Mutating a nanobody against a Flavobacteriaceae endonuclease

The target is an endonuclease from Flavobacteriaceae, or possibly one domain of it, with this sequence: MYYVYILYSASLNKYYVGHTENVDLRLDQHNTKFFKNSWTAHSDDWIIFHTILCESKTQALKIERHIKNMKSRKYYFNLVQYSDIELKLKEKYKD

The binder is a nanobody (VHH), which starts as: EVQLVESGGGLVQPGGSLRLSCAASGRTSSVKTMAWFRQAPGQEREFVAGILLFLDFTLYADSVRGRFTNSRDNSKNTLYLQMNSLRAEDTAVYYCAADDDFNLGKNPSDSDYDYWGQGTLVTVSS

Modelled complex:
Amino acid sequence: MYYVYILYSASLNKYYVGHTENVDLRLDQHNTKFFKNSWTAHSDDWIIFHTILCESKTQALKIERHIKNMKSRKYYFNLVQYSDIELKLKEKYKD
Amino acid sequence: EVQLVESGGGLVQPGGSLRLSCAASGRTSSVKTMAWFRQAPGQEREFVAGILLFLDFTLYADSVRGRFTNSRDNSKNTLYLQMNSLRAEDTAVYYCAADDDFNLGKNPSDSDYDYWGQGTLVTVSS
Repeated sequence: MYYVYILYSASLNKYYVGHTENVDLRLDQHNTKFFKNSWTAHSDDWIIFHTILCESKTQALKIERHIKNMKSRKYYFNLVQYSDIELKLKEKYKD
Repeated sequence: EVQLVESGGGLVQPGGSLRLSCAASGRTSSVKTMAWFRQAPGQEREFVAGILLFLDFTLYADSVRGRFTNSRDNSKNTLYLQMNSLRAEDTAVYYCAADDDFNLGKNPSDSDYDYWGQGTLVTVSS
């Protein structure tokens, strides 16, 4: 099972987009600065803003790239607010 | 620059139907959101329907949900608004709007849109 995730840090007022097989583990890794050279290591208050369960790793990578390319907080809020967007993304990037 | 031209307005009886068109031209590749707004005499401009272009995801105002339908002709850069079961309160000037960002938040506002057409009048009267 693969997830695309969006994290939010209140102290940085920033979002981070990634993919993982385990959202809880990945969140903990960000908050404990496991990725020391990542810019996300500047904060330890990351929270899950949204997650998308994907049908494959390939789908997750395509959806992650799409969301990163949008570069829009408004779009991230749309993803939370309108579940049909997520369904359409999973259909668009279906294997 | 993006240019928007609305058409299809007119006089129609209550219960009737009308289809509005919005033709987009210019630098349309950056446009993420298009929307229909309307303004009745003496009223503020209000959101009617909007669409996120890359997925054809449409949001409708509560007052028109189930009666109005957005659709597109991608080959012509044209957004359509099919208006069915029209009522007297639907009488307004209808405007097409567009923006380079994702402006389908909880309360879409006309101030969030950079590009506007000139409007097309819809009159619903017996």

The site is mostly helical. It offers the target's aromatic Tyr75 and loop residue Tyr82, the nonpolar Met70, Ile85 and Leu89, and polar or charged residues including His66, Ser72, Lys74, Asn78, Lys88 and Lys92. Numbering is sequential along each chain and follows no antibody scheme.

All structures and binding effects here are computed, and none has been tested in an experiment. Each mutant is made from, and compared with, the baseline, meaning the best design so far.

1. Asp101→Leu/Phe102→Arg/Gly105→Asn seemingly has far lower predicted affinity than the baseline. In the starting binder's CDR3, Asp101 hydrogen-bonds to target Ser72 and lies against Lys74, Phe102 covers target Met70, Ser72 and Tyr75, and Gly105 makes a backbone hydrogen bond with target Tyr82. The mutant cannot be placed reliably, so its contacts are unknown. Losing an acid and adding a positive charge near a lysine could be unfavorable, but the mutations cannot be judged separately.

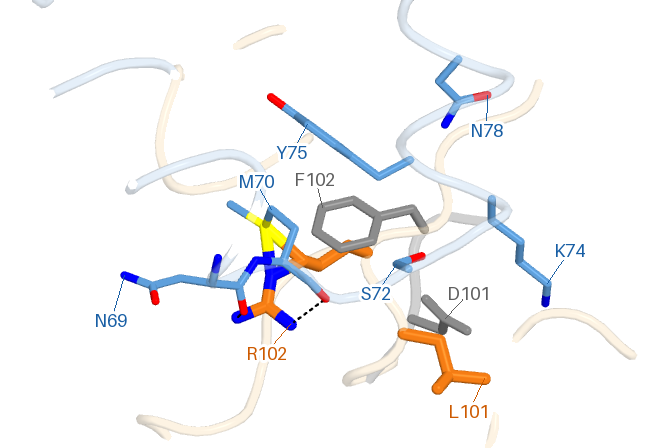
Phe102→Arg and Asp101→Leu, with old side chains in gray and new ones in orange, near target Met70, Ser72, Lys74 and Tyr75 in blue. Throughout, dashed lines are the polar contacts of just the one model drawn; the description keeps to bonds found in a majority of the models.

2. With Phe54→Leu/Leu55→Arg/Phe102→Leu, the binder may well bind far less avidly, according to the prediction. In the baseline's CDR2, Phe54 rests on target His66 and Tyr75, and Leu55 on target Lys88 and Leu89. The mutant removes aromatic rings from both CDR2 and CDR3 and brings a positive charge near target Lys88. Any of these changes could explain why no dependable pose emerges.

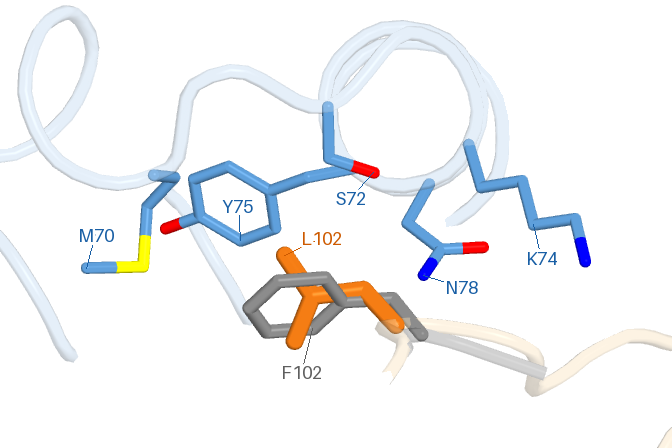
Phe102→Leu, laid onto the baseline pose, near target Met70, Ser72 and Tyr75.

3. What Phe57→Val produces is weaker predicted binding. The binder's Phe57, in CDR2, spreads across target Tyr82, Asp84, Ile85 and Lys88. Valine is also hydrophobic, but it is short and branches close to the backbone. It probably cannot cover the same surface, although the mutant's placement is too uncertain to confirm this.

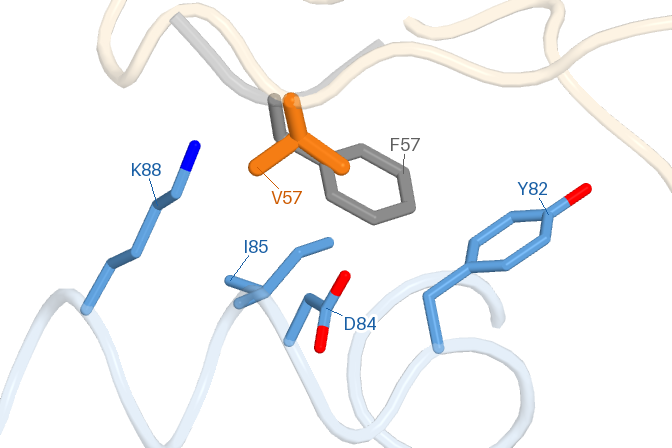
Phe57→Val beside target Tyr82, Asp84, Ile85 and Lys88.

4. The Asp101→Ala mutant's computed affinity appears lower than the baseline's. Alanine has no side-chain group that could keep the hydrogen bond to target Ser72, and no negative charge to complement Lys74. Its new contacts are unresolved, but this single mutation suggests that the binder's aspartate contributes in its own right.

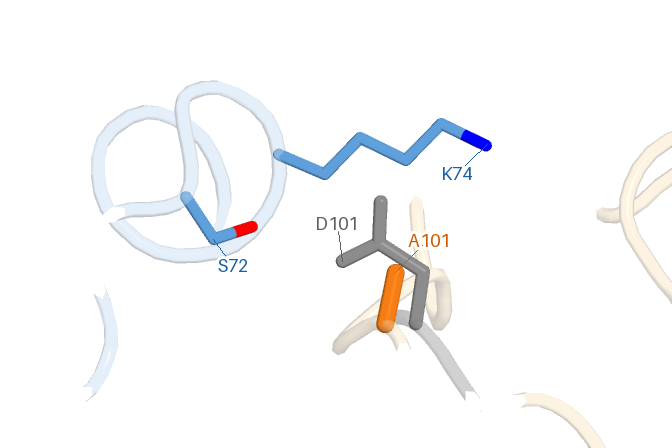
Asp101→Ala beside target Ser72 and Lys74.

5. With Leu55→Tyr, the binder is expected to hold the target much less avidly. Leucine suits target Leu89 and also Lys88, since a lysine carries a long hydrocarbon stem beneath its charge. A rigid, larger ring with a polar tip may fit this spot poorly, and the model finds no convincing arrangement for it.

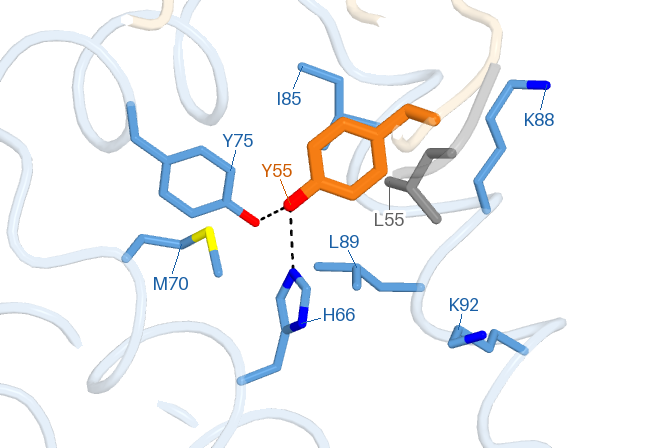
Leu55→Tyr among target His66, Ile85, Lys88, Leu89 and Lys92.

6. Asp56→Tyr produces much weaker modeled binding. The binder's Asp56, in CDR2, only grazes target Lys88, and the mutant has no trustworthy pose, so direct contacts do not explain the size of the loss. The acid may attract the lysine from a distance or help shape the loop.

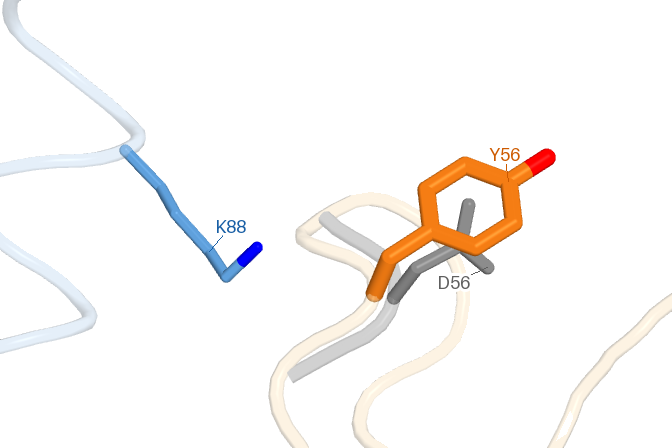
Asp56→Tyr, superimposed on the baseline pose, near target Lys88.

7. Seemingly, the predicted affinity of Phe57→Gly/Asp101→Phe/Phe102→Tyr is far below the baseline's. Glycine removes the ring that lies on target Tyr82 and Ile85, phenylalanine cannot hydrogen-bond through its side chain to target Ser72, and tyrosine adds a hydroxyl to the ring near target Met70. How this mutant sits is unclear. The loss agrees with mutants 3 and 4, so it says little about binder Tyr102 itself.

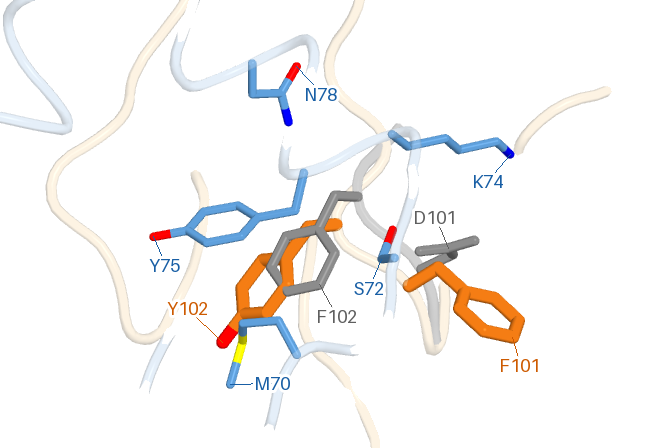
Phe102→Tyr and Asp101→Phe, laid onto the baseline pose, near target Met70, Ser72, Lys74 and Tyr75.

8. With Phe102→Val, the binder may well bind more avidly, the model suggests. Valine keeps the contact with target Tyr75 but gives up Met70 and Ser72. Elsewhere, binder Lys32 and Phe54 now reach target Met70, Phe54 gains a backbone hydrogen bond with target Lys92, and binder Leu52 eases away from target Ile85. The smaller side chain perhaps lets the other loops settle differently, a reason to look beyond the mutated residue. This mutant becomes the baseline.

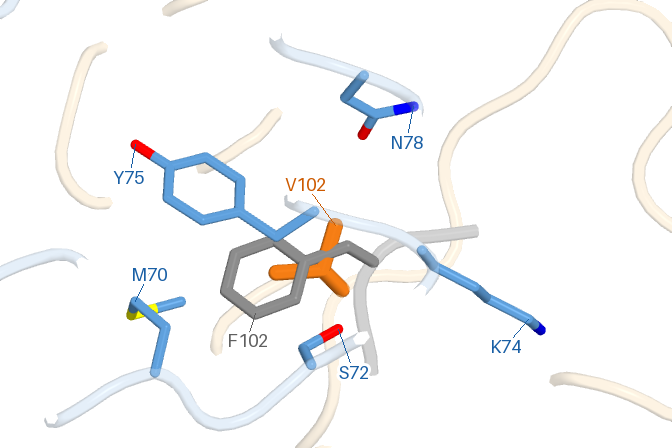
Phe102→Val near target Met70, Ser72 and Tyr75.

9. What Phe54→Asp/Val102→Phe/Lys106→Tyr produces is tighter predicted binding. Binder Asp54 stays against target His66, Met70 and Tyr75 and adds hydrogen bonds to His66 and Tyr75, though the backbone bond with Lys92 goes. The restored binder Phe102 again covers target Met70, Ser72 and Tyr75, and makes a backbone hydrogen bond with Asn78. Binder Tyr106, like the lysine before it, only brushes target Tyr82. Binder Leu55 and Leu104 gain packing with target His66 and Tyr82, respectively. Meanwhile binder Lys32 leaves target Met70, and binder Asn103 and Leu104 lose hydrogen bonds with target Lys74 and Asn78. A carboxylate accepting bonds from histidine and tyrosine is a plausible source of the gain, but no mutant isolates it. All three mutations carry forward.

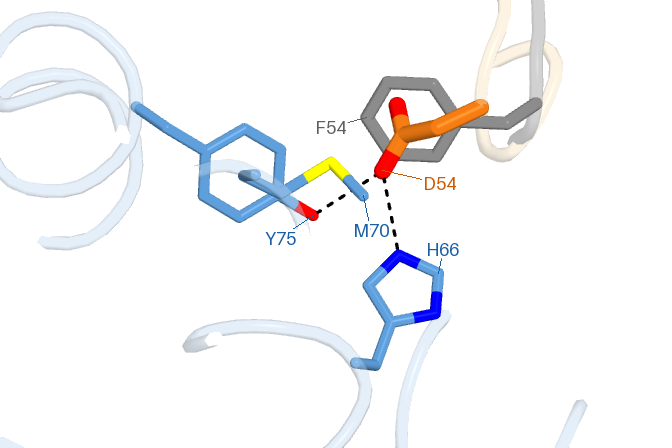
Phe54→Asp beside target His66, Met70 and Tyr75.

10. The Thr33→Ser mutant's modeled affinity is apparently higher than the baseline's. Neither side chain at this CDR1 position keeps steady contact with the target. Yet binder Leu55 now reaches target Lys92, and binder Asn103 regains its hydrogen bond to target Lys74. Removing a methyl group may act indirectly, by letting neighboring loops adjust. Ser33 joins the baseline.

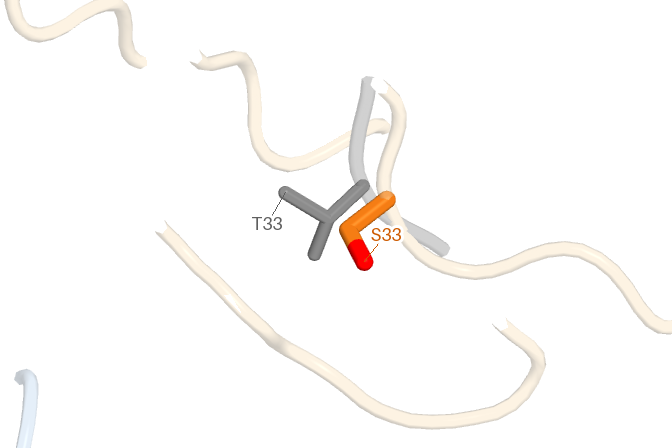
Thr33→Ser, with no target residue close enough to draw.

11. With Tyr113→Asp, the binder is predicted to bind less avidly. This CDR3 position has no lasting target contact before or after, so the interface offers no direct explanation. The tyrosine might support the loop's conformation in a way that a small, charged residue cannot.

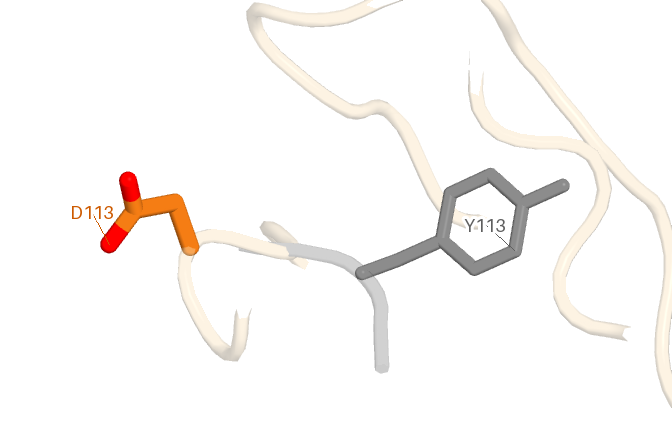
Tyr113→Asp, with the baseline binder laid onto the mutant's pose and no target residue near enough to show.

12. Asp101→Tyr/Tyr106→Ile/Asp110→Tyr yields far weaker computed binding. In the baseline, binder Asp101 bonds to target Ser72 and lies against Lys74, while binder Asp110 forms a salt bridge with that same lysine. Binder Tyr106 has only a marginal contact with target Tyr82. The mutant's pose is unresolved, but taking both acidic partners away from target Lys74 is a likely cost.

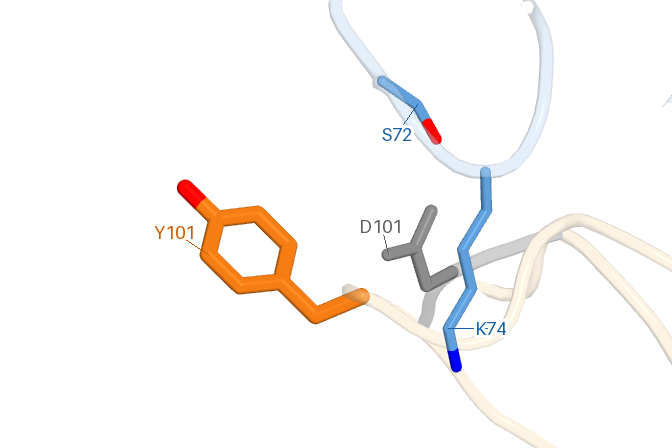
Asp101→Tyr, overlaid on the baseline pose, beside target Ser72 and Lys74.

13. Predicted affinity for Leu52→Asp/Leu55→Tyr/Leu59→Phe seems far lower than for the baseline. Within CDR2, Leu52 skims target Asn78 and Ile85, Leu55 nestles among target His66, Lys88, Leu89 and Lys92, and Leu59 leans on target Tyr82. No reliable complex is obtained. Leu55→Tyr is costly alone in mutant 5 and could be enough here, which leaves the other two mutations unjudged.

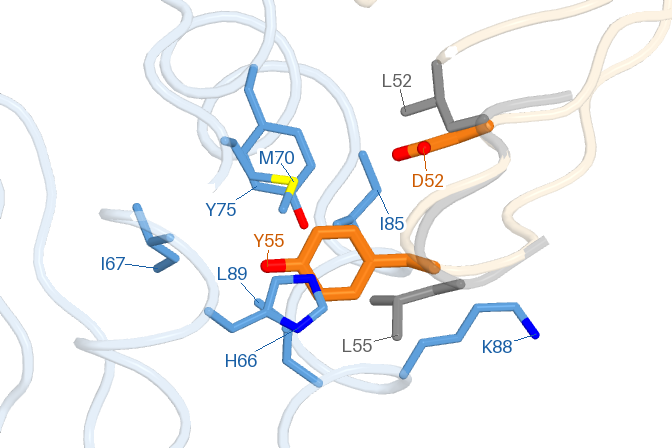
Leu55→Tyr and Leu52→Asp, laid onto the baseline pose, near target His66, Ile85, Lys88 and Leu89.

14. With Ser30→Asp, the binder may well bind about as before, going by the model. Neither residue at this CDR1 position engages the target steadily. Although the site is rich in lysines, an extra negative charge without a partner appears to bring no benefit. The baseline keeps Ser30.

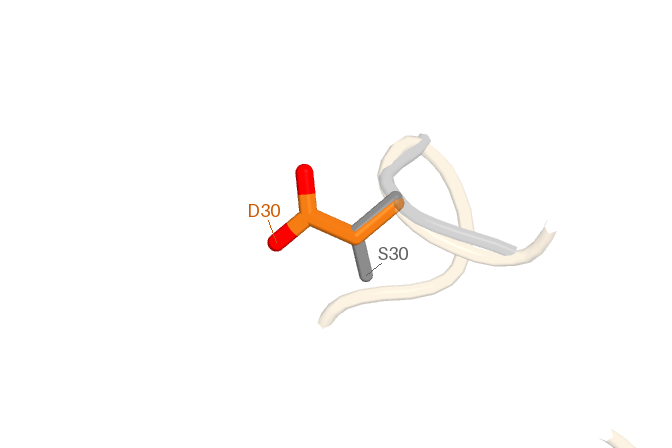
Ser30→Asp, with no target residue within drawing range.

15. What Phe57→Trp produces is much weaker predicted binding. Tryptophan preserves aromatic character, but its larger double ring may not fit the surface formed by target Tyr82, Asp84, Ile85 and Lys88, and its contacts cannot be established. Taken with the valine of mutant 3, this suggests that phenylalanine's size and shape matter here.

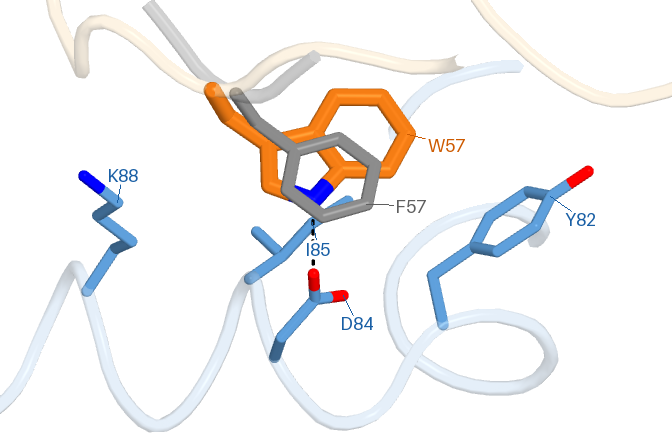
Phe57→Trp beside target Tyr82, Asp84, Ile85 and Lys88.

16. The Leu55→Met/Phe102→Leu/Tyr106→Asn mutant seemingly has much lower computed affinity than the baseline. It puts a flexible chain where branched leucine meets target His66 and Leu89, removes the ring lying on target Met70 and Tyr75, and alters a residue at the edge of target Tyr82. With no settled pose, the cause stays open, but keeping binder positions 55 and 102 hydrophobic is not sufficient in this combination.

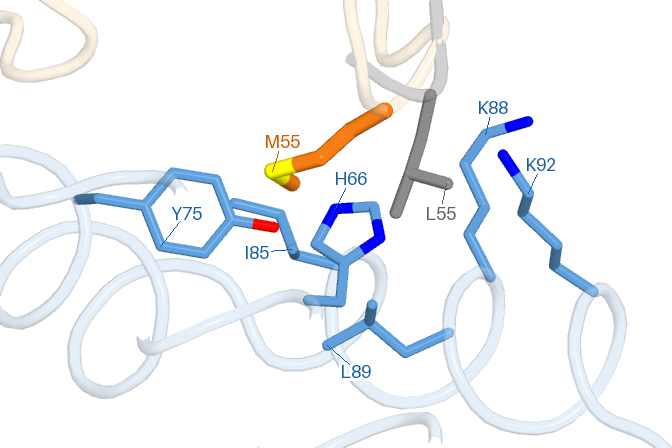
Leu55→Met, superimposed on the baseline pose, near target His66, Lys88, Leu89 and Lys92.

17. With Asp101→Glu, the binder is expected to bind far less avidly. Glutamate retains the charge, the hydrogen bond to target Ser72 and the contact with Lys74. The losses appear elsewhere, as binder Leu55 no longer rests on target Lys92, nor binder Leu104 on target Tyr82. The extra methylene may preserve the local bond at the price of shifting the binder, though these modest changes only partly explain so large a drop.

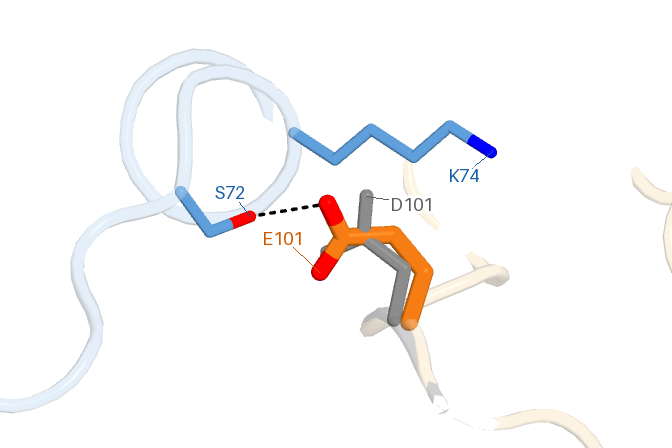
Asp101→Glu beside target Ser72 and Lys74.

18. Leu52→Asn/Asp56→Ser/Phe102→Leu gives far weaker modeled binding. Binder Leu52 and Asp56 make only light contacts, the former with target Asn78 and Ile85 and the latter with Lys88, whereas binder Phe102 lies across target Met70, Ser72 and Tyr75. The mutant's position on the target is uncertain. Losing the acid at 56 echoes mutant 6, but either of the other mutations could contribute.

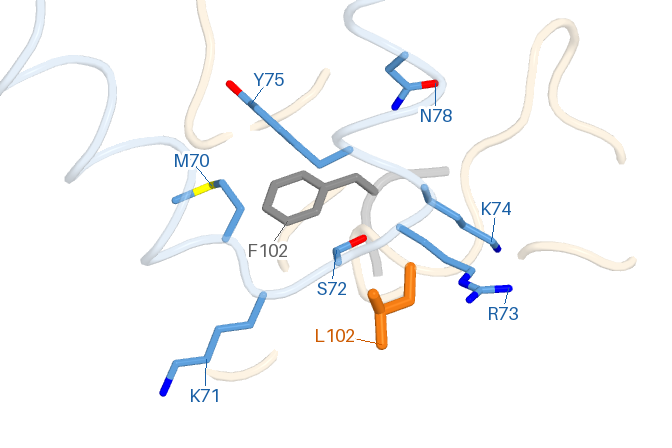
Phe102→Leu, laid onto the baseline pose, near target Met70, Ser72, Tyr75 and Asn78.

19. Seemingly, the Asn107→Leu mutant's predicted affinity is about the same as the baseline's. Asn107, in the binder's CDR3, lightly touches target Gln81 and Tyr82, while leucine makes no persistent contact. Those peripheral touches probably contribute little. The baseline keeps Asn107.

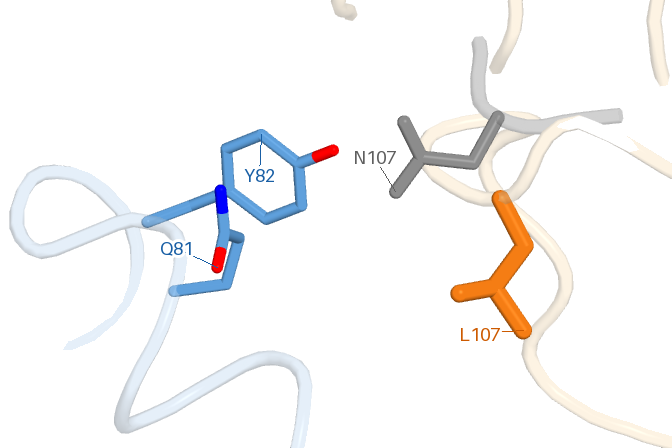
Asn107→Leu near target Gln81 and Tyr82.

The best design overall is mutant 10, which differs from the start by Thr33→Ser/Phe54→Asp/Lys106→Tyr, position 102 having returned to phenylalanine. It is predicted to bind far better than the starting nanobody, and its interface is modeled with confidence. Its sequence is: EVQLVESGGGLVQPGGSLRLSCAASGRTSSVKSMAWFRQAPGQEREFVAGILLDLDFTLYADSVRGRFTNSRDNSKNTLYLQMNSLRAEDTAVYYCAADDDFNLGYNPSDSDYDYWGQGTLVTVSS

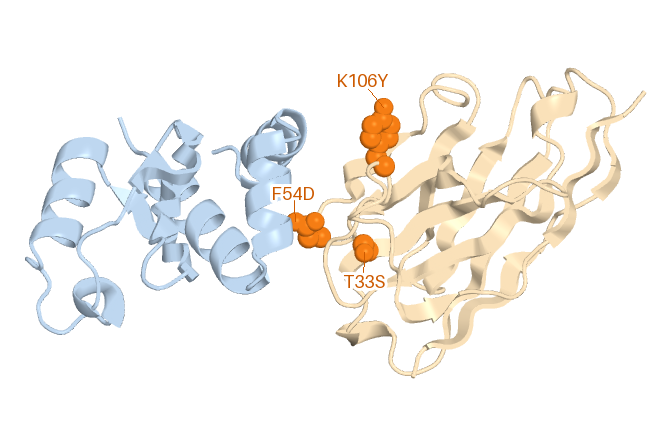
The whole final complex, with the target in pale blue, the binder in pale orange and the side chains that differ from the start as orange spheres.

Against this target, the predictions favor closely fitted hydrophobic side chains. Binder Leu55 lies among target His66, Lys88, Leu89 and Lys92, binder Phe57 spans target Tyr82, Asp84, Ile85 and Lys88, and binder Leu59 and Leu104 both meet target Tyr82. Binder position 102 supplies a nonpolar contact with target Tyr75. The best design has phenylalanine there, although valine does better in the starting background.

The predictions also favor polar residues with specific partners. Binder Asp54 hydrogen-bonds to target His66 and Tyr75, and binder Asp101 to target Ser72, while binder Asn103 and Asp110 give target Lys74 a hydrogen bond and a salt bridge. Away from the target, serine is preferred to threonine at binder position 33.

The binder changes to avoid, judging by single mutants, are tyrosine at 55, valine or tryptophan at 57, and alanine or even glutamate at 101. Sparse contact does not make a position free to change, either. Mutations at 30 and 107 are tolerated, but Asp56→Tyr and Tyr113→Asp both weaken predicted binding.